# Side-chain swaps in a minibinder against an Enterobacterales cytoplasmic protein

The target is a cytoplasmic protein from Enterobacterales, or possibly one domain of it.

Target sequence: MIYDNRMTQEMLALLGSTVTRFMRDGIPFELHELSQALQRLKEDEVNFEIKQRYEAIIRLLSELMH

Starting binder: MTRAEELRRAIRAVKNALEALATIKKIFNILVNNLFDNGMSEKDVKEVTKDLADLLKDGKKILERQLKRLQKMLAEEEA

The two are predicted to dock like this:
């Protein structure tokens, strides 16, 4: 999968912030809950470009979860 | 719920978190490789990825330590 460097860095930032939130909040950190949280963040986001970043991460996560 | 059942549930939760971190690490590696493929220098890649790399490393260490503690507690409870 090929993303330009701006998109890639923004995907890394979103991934980092989501992992930080799960670790800080003590929420059970499971892949299906991560996927659900990313999906909700995507649906709540009004900026199309930011929605695309969430969607790319969700797609990668789905491919690795089976 | 018994104390042993509570410990087994906590152990499963920590194992699930470790599996999630391993999957996140794979995504991280894919994205890091994409930065290199797009021509970003090793120095710049290290700078922009350092915080997330450290988070994944530290998170793994914490969860592995918790798992060992819970497994020891369960063994003592069942002795």
């Amino acid at each position: 999968m090929i993303y330009d460097n701006r998109m890639t860095q923004e995907m890394l930032a979103l991934l980092g912030s989501t992992v930080t939130r799960f670790m800080r909040d003590g929420i059970p950190f499971e892949l299906h809950e991560l996927s659900q949280a990313l999906q909700r963040l995507k649906e709540d986001e009004v900026n199309f470009e930011i929605k695309q970043r969430y969607e790319a991460i969700i797609r990668l996560l789905s491919e690795l979860m089976h | 719920m018994t104390r042993a059942e509570e410990l087994r549930r906590a152990i499963r939760a920590v194992k699930n978190a470790l599996e999630a971190l391993a999957t996140i690490k794979k995504i991280f590696n894919i994205l890091v490789n994409n930065l290199f493929d797009n021509g970003m220098s090793e120095k710049d890649v290290k700078e922009v990825t350092k915080d997330l790399a450290d988070l994944l490393k530290d998170g793994k260490k914490i969860l592995e330590r918790q798992l060992k503690r819970l497994q020891k507690m369960l063994a003592e409870e069942e002795a």

None of these binders has been made or tested, so every structure and binding outcome is a computed prediction.

## Along the target's helices

Trial 1 makes the swaps I62M/M73E, and the result is predicted to outperform the starting design. On the binder's second helix, I62 has no steady target contact, whereas M62 grazes target M23. Binder position 73 makes no lasting contact either way. So light a touch hardly explains the gain, and neither swap can take the credit alone. This variant becomes the current lead.

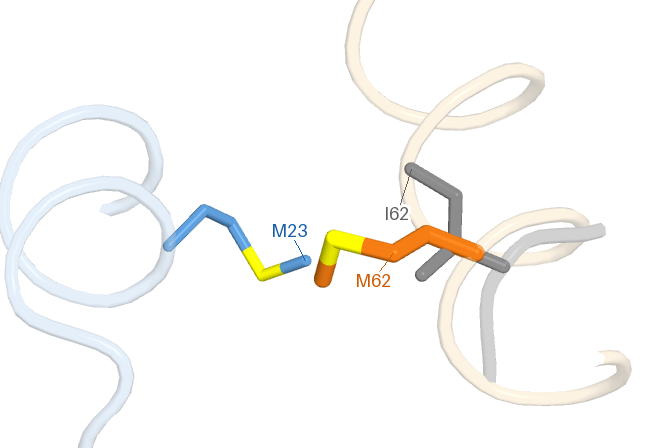
I62M beside target M23, with the old side chain gray, the new one orange and target residues blue. These views use one predicted model apiece and draw its polar contacts as dashes; some don't hold up in repeat predictions, and the text doesn't count them.

In trial 2, predicted affinity for the A17S/T23I variant rises sharply. On the binder's first helix, S17 brushes target P28 as well as F29, which alanine already grazes. Binder I23 rests against target L31 and L64, as threonine does. A fully nonpolar side chain plausibly suits those leucines better, though S17 may contribute. Both swaps are kept.

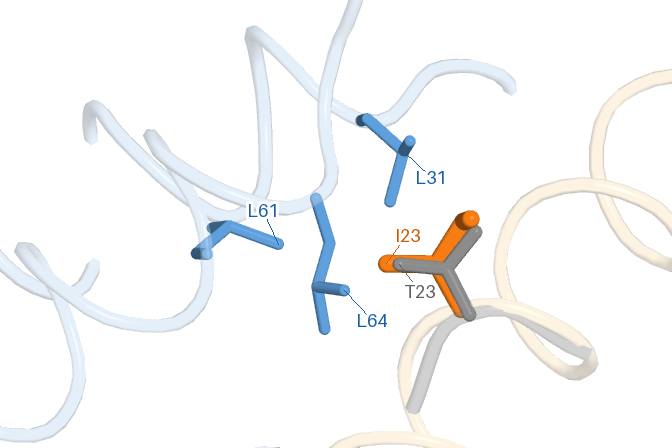
T23I with target L31, L61 and L64.

Trial 3 gives the binder V48L, which is predicted to underperform the current lead. Valine only skims target Q9, while leucine presses against it. More hydrocarbon against a polar glutamine may bring little benefit, and V48 stays.

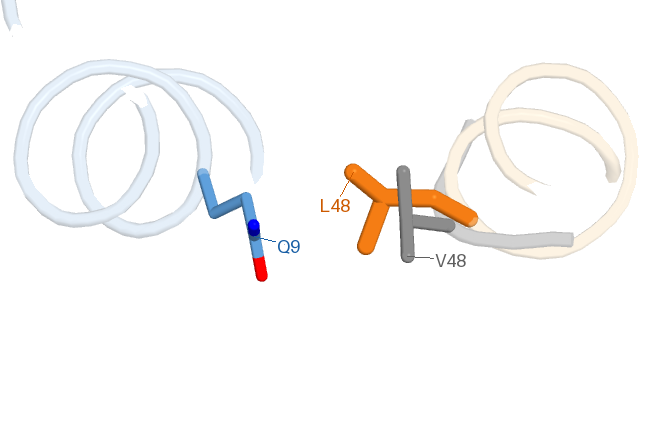
V48L beside target Q9.

Carrying L52Y/L55S in trial 4, the binder is expected to be weaker than the current lead. Tyrosine keeps leucine's contact with target G16 but trades L15 for L12 and A13. Binder L55 covers target V19, T20 and M23, whereas serine scarcely reaches T20. Losing that nonpolar cover is a plausible cost, and neither swap is kept.

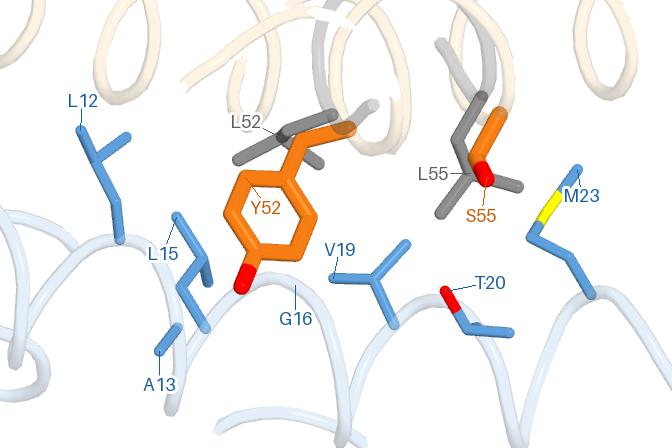
L52Y/L55S with target L12, A13, L15, G16, V19, T20 and M23.

## Around the target's N-terminus

In trial 5, L31I/L35G severely compromises predicted affinity. Isoleucine retains leucine's contacts with target T8, M11 and L12 but exchanges Y3 for L60. Glycine gives up most of binder L35's packing against target N5 and T8, and binder N38 also loses hold of target N5. Either swap could be responsible, and both are dropped.

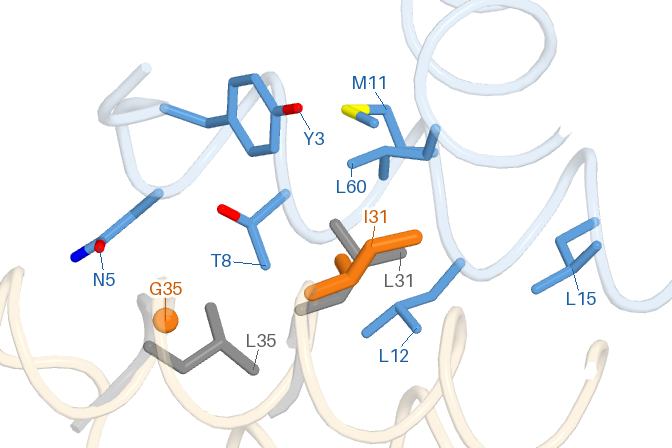
L31I/L35G with target Y3, N5, T8, M11, L12 and L60.

If N38V goes ahead in trial 6, the current lead is predicted to remain much the better binder. Asparagine touches target M1 and hydrogen-bonds to target N5 and the Y3 backbone. Valine merely leans on target N5, which binder L35 and M40 no longer pack against. A branched, nonpolar side chain seems ill suited to this polar spot.

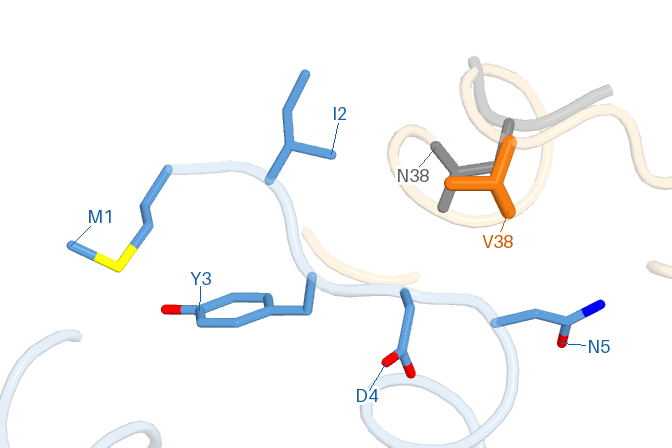
N38V alongside target M1 through N5.

In trial 7, predicted affinity for the A13I/L31Q variant falls steeply. In the current lead, binder A13 has no steady contact, while L31 nestles among target Y3, T8, M11 and L12. The variant cannot be placed reliably on the target, so its contacts are unknown. Burying a polar amide in that largely nonpolar patch is a reasonable suspect.

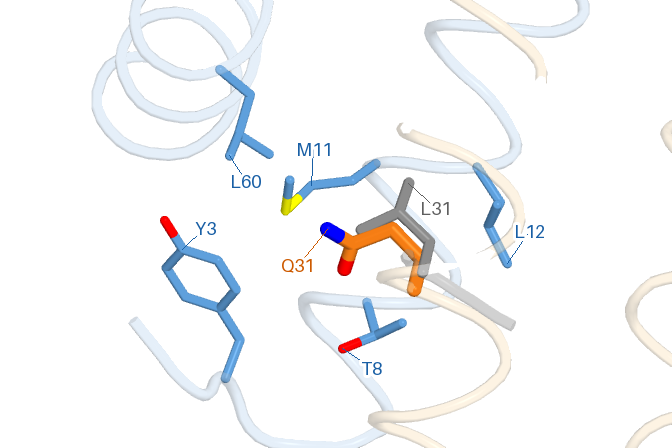
L31Q with target Y3, T8, M11, L12 and L60.

Trial 8 gives the binder L31V/L56K, which is predicted to fall far short of the current lead. Again, no trustworthy bound arrangement emerges. Valine may be too short to fill leucine's place, while lysine adds a charge where binder L56 grazes target V19. The two effects cannot be separated.

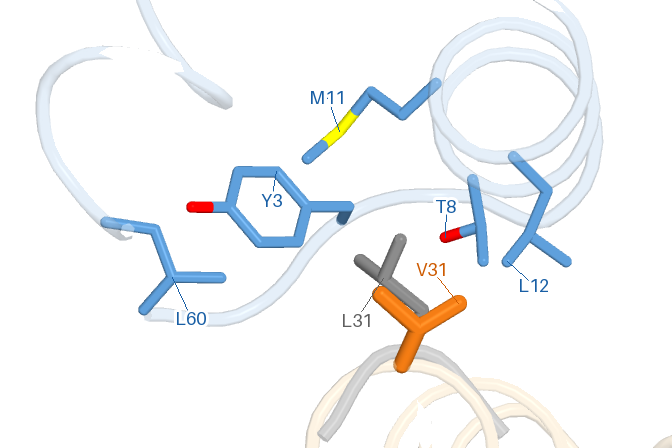
L31V with target Y3, T8, M11, L12 and L60.

Carrying N34P/V48D in trial 9, the binder is expected to be much weaker than the current lead. Binder N34 hydrogen-bonds to target T8 and the Y3 backbone. Proline loses those bonds, only brushes target N5 and may distort the binder's helix. Aspartate turns a light touch on target Q9 into a hydrogen bond, without rescuing the pair.

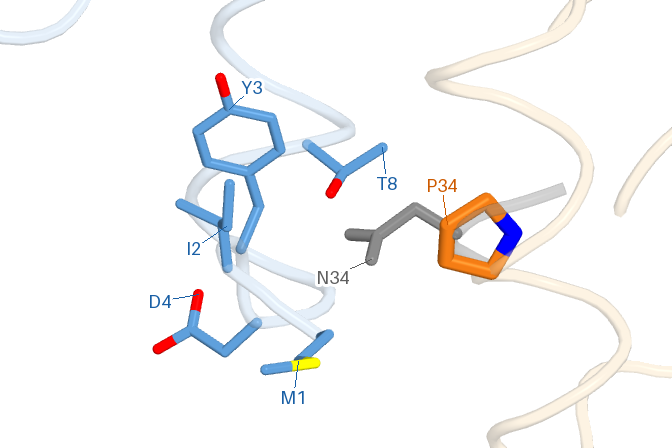
N34P with target M1 through D4, and T8.

## The central nonpolar patch and its borders

In trial 10, the I24F swap sharply reduces predicted affinity. Isoleucine fits against target L15, V19 and L34, and phenylalanine keeps these partners while adding T18. The contacts alone do not explain the loss, though the ring may be too bulky for the space.

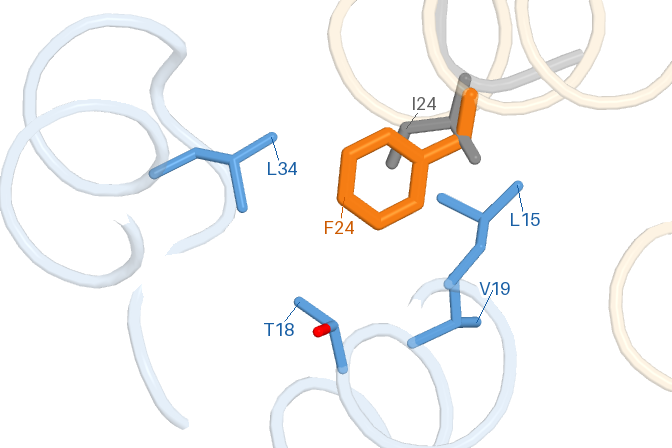
I24F among target L15, T18, V19 and L34.

If I30L/D37A goes ahead in trial 11, the current lead is predicted to stay the better binder. Leucine loses isoleucine's faint contact with target L64, and binder position 37 has no steady partner before or after. Binder L21 even gains packing against target F29, so the contacts offer no clear explanation.

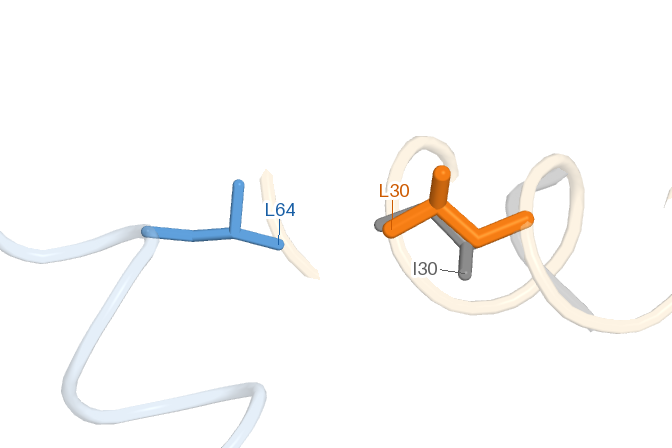
I30L near target L64.

In trial 12, predicted affinity for the L35N variant drops a long way. Leucine lies against target N5 and T8, and asparagine exchanges that packing for a hydrogen bond to target Q9. Polar residues have carbon surfaces too, and covering them appears to be worth more here than the new bond.

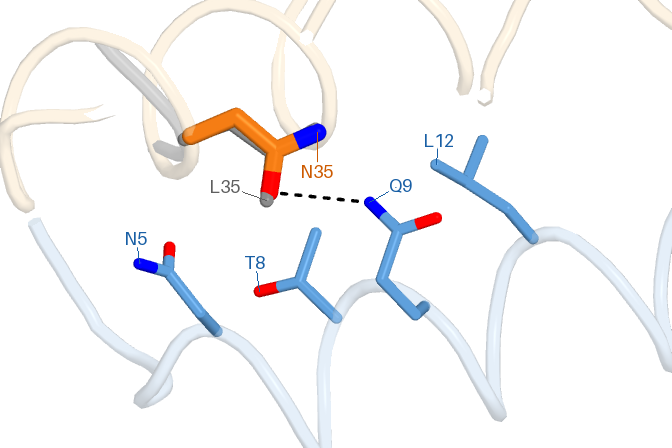
L35N with target N5, T8, Q9 and L12.

Trial 13 gives the binder I27V/L31T, which is predicted to trail the current lead by a wide margin. Binder V27 retains target L15 and L61 but loses L60 and L64. Binder T31 retains target T8 and L12 but loses Y3 and M11. The smaller side chains probably leave this nonpolar surface underfilled.

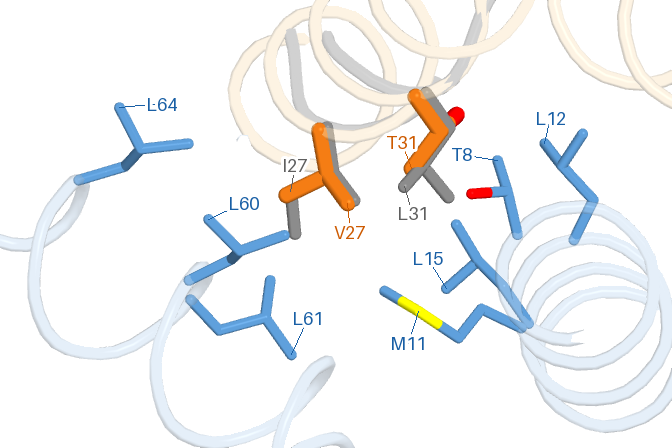
I27V/L31T with target T8, M11, L12, L15, L60, L61 and L64.

Carrying I27Y in trial 14, the binder is expected to be far weaker than the current lead. Isoleucine sits among target L15, L60, L61 and L64, whereas the tyrosine variant has no dependable placement. A large ring with a polar tip probably fits poorly in this cluster of leucines.

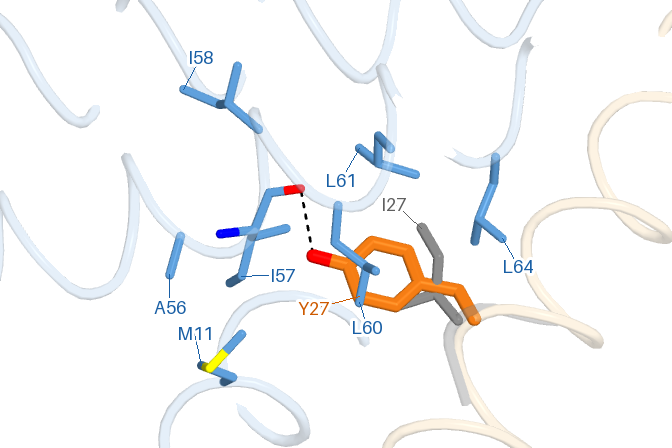
I27Y with target M11, I57, L60, L61 and L64.

## The target's loop after M23

In trial 15, the L63F swap boosts predicted affinity. Leucine only grazes target M23, while phenylalanine settles against it and against target I27, P28 and F29. Binder L21 now reaches target M23, binder M62 meets target G26, and binder Q66 hydrogen-bonds to that glycine's backbone. The broad ring seems to seat the second helix against this loop, and it joins the current lead.

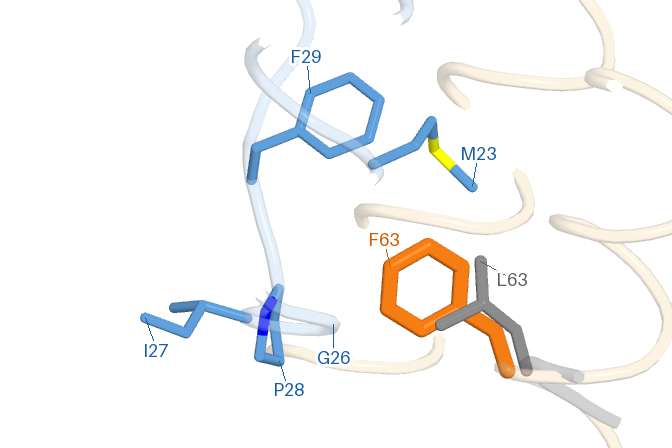
L63F with target M23 and G26 through F29.

If N38K/F63L goes ahead in trial 16, the current lead is predicted to remain far stronger. Restoring leucine removes the ring's contacts and the neighbouring ones that came with it. Lysine lies against target I2 and N5 but lacks asparagine's hydrogen bonds to target N5 and the Y3 backbone. Both ends of the interface probably suffer.

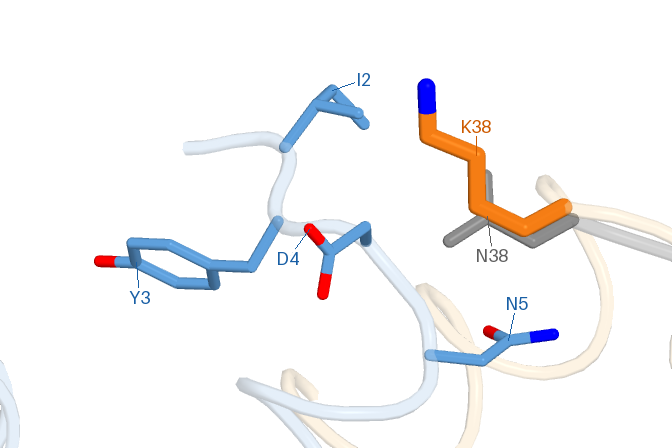
N38K alongside target I2 through N5.

In trial 17, predicted affinity for the V14T variant stays about the same. Valine and threonine are similar in shape, and each just skims target P28, so polarity may matter little at this edge. Binder Q66 loses its bond to target G26 without evident cost. V14 is retained.

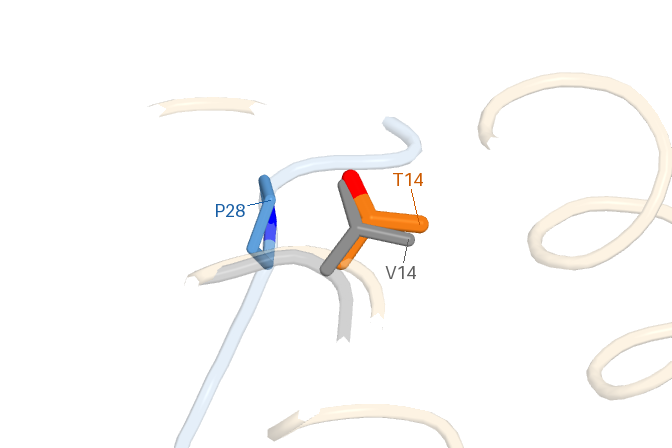
V14T near target P28.

## The target's N-terminus and first helix

Trial 18 gives the binder N34E, which is predicted to roughly match the current lead. Glutamate loses asparagine's hydrogen bond to target T8, but keeps the one to the Y3 backbone and adds one to the I2 backbone. Its packing also spreads from target M1 to I2 and Y3. The exchange appears even, and N34 stays.

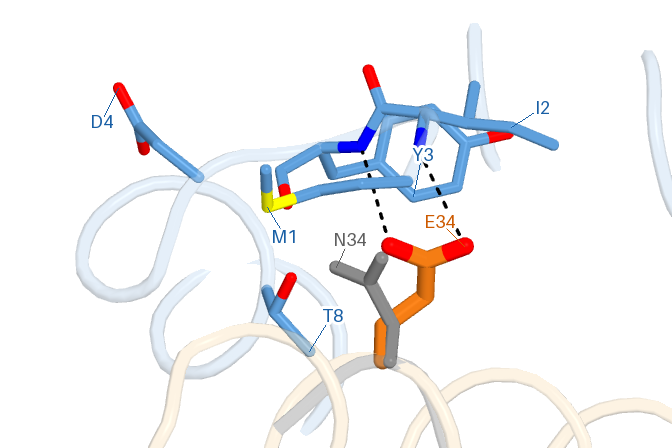
N34E with target M1 through D4, and T8.

Carrying N38G/L52F in trial 19, the binder is expected to bind much like the current lead. Glycine loses asparagine's bond to target Y3 but hydrogen-bonds to target N5 through its own backbone. Phenylalanine adds target L12 to leucine's contacts with L15 and G16. Each swap may be harmless, or one may offset the other. Neither is adopted.

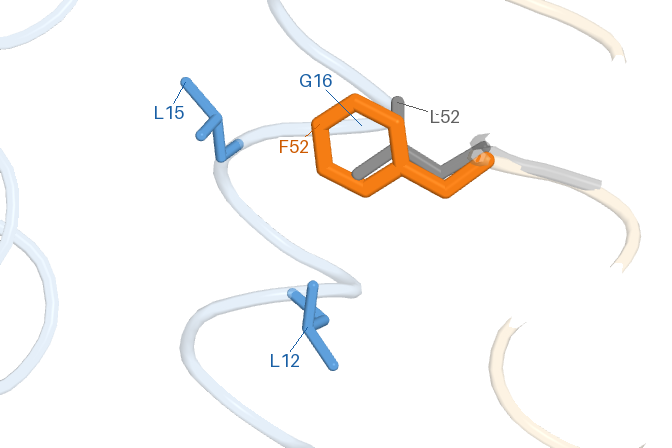
L52F with target L12, L15 and G16.

## The interface as a whole

The best design overall comes from trial 15. It carries A17S/T23I/I62M/L63F/M73E and has a confidently modelled interface, with predicted binding far better than the start's.

Final binder: MTRAEELRRAIRAVKNSLEALAIIKKIFNILVNNLFDNGMSEKDVKEVTKDLADLLKDGKKMFERQLKRLQKELAEEEA

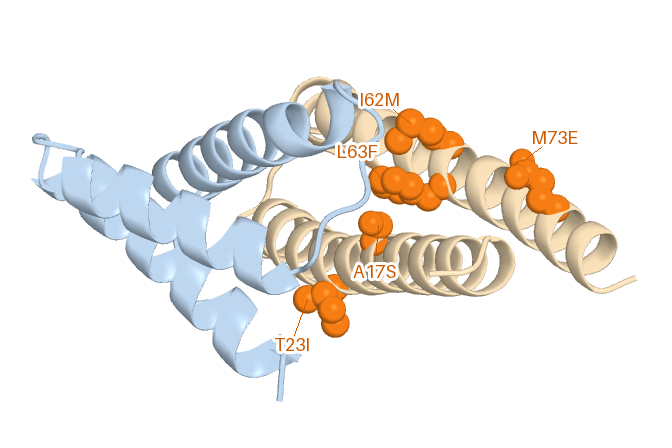
The final complex, with the target pale blue, the binder pale orange and side chains that differ from the start as orange spheres.

The predictions favor a closely fitted aliphatic face on the binder's first helix, made of I23, I24, I27, L31 and L35. Avoid the rings tried at 24 and 27 and the polar amide at 35. Every replacement of binder L31 also fares poorly, though each comes with a second swap.

Toward the target's N-terminus, they favor hydrogen-bonding partners: asparagine or glutamate at binder position 34, and asparagine at 38, where glycine is tolerated alongside F52. Valine at 38 is disfavored, as are the pairs containing binder K38 or P34.

On the binder's second helix, they favor valine over leucine at 48, nonpolar side chains at 52 and 55, and phenylalanine at 63, where the target's loop appears to have room for a ring.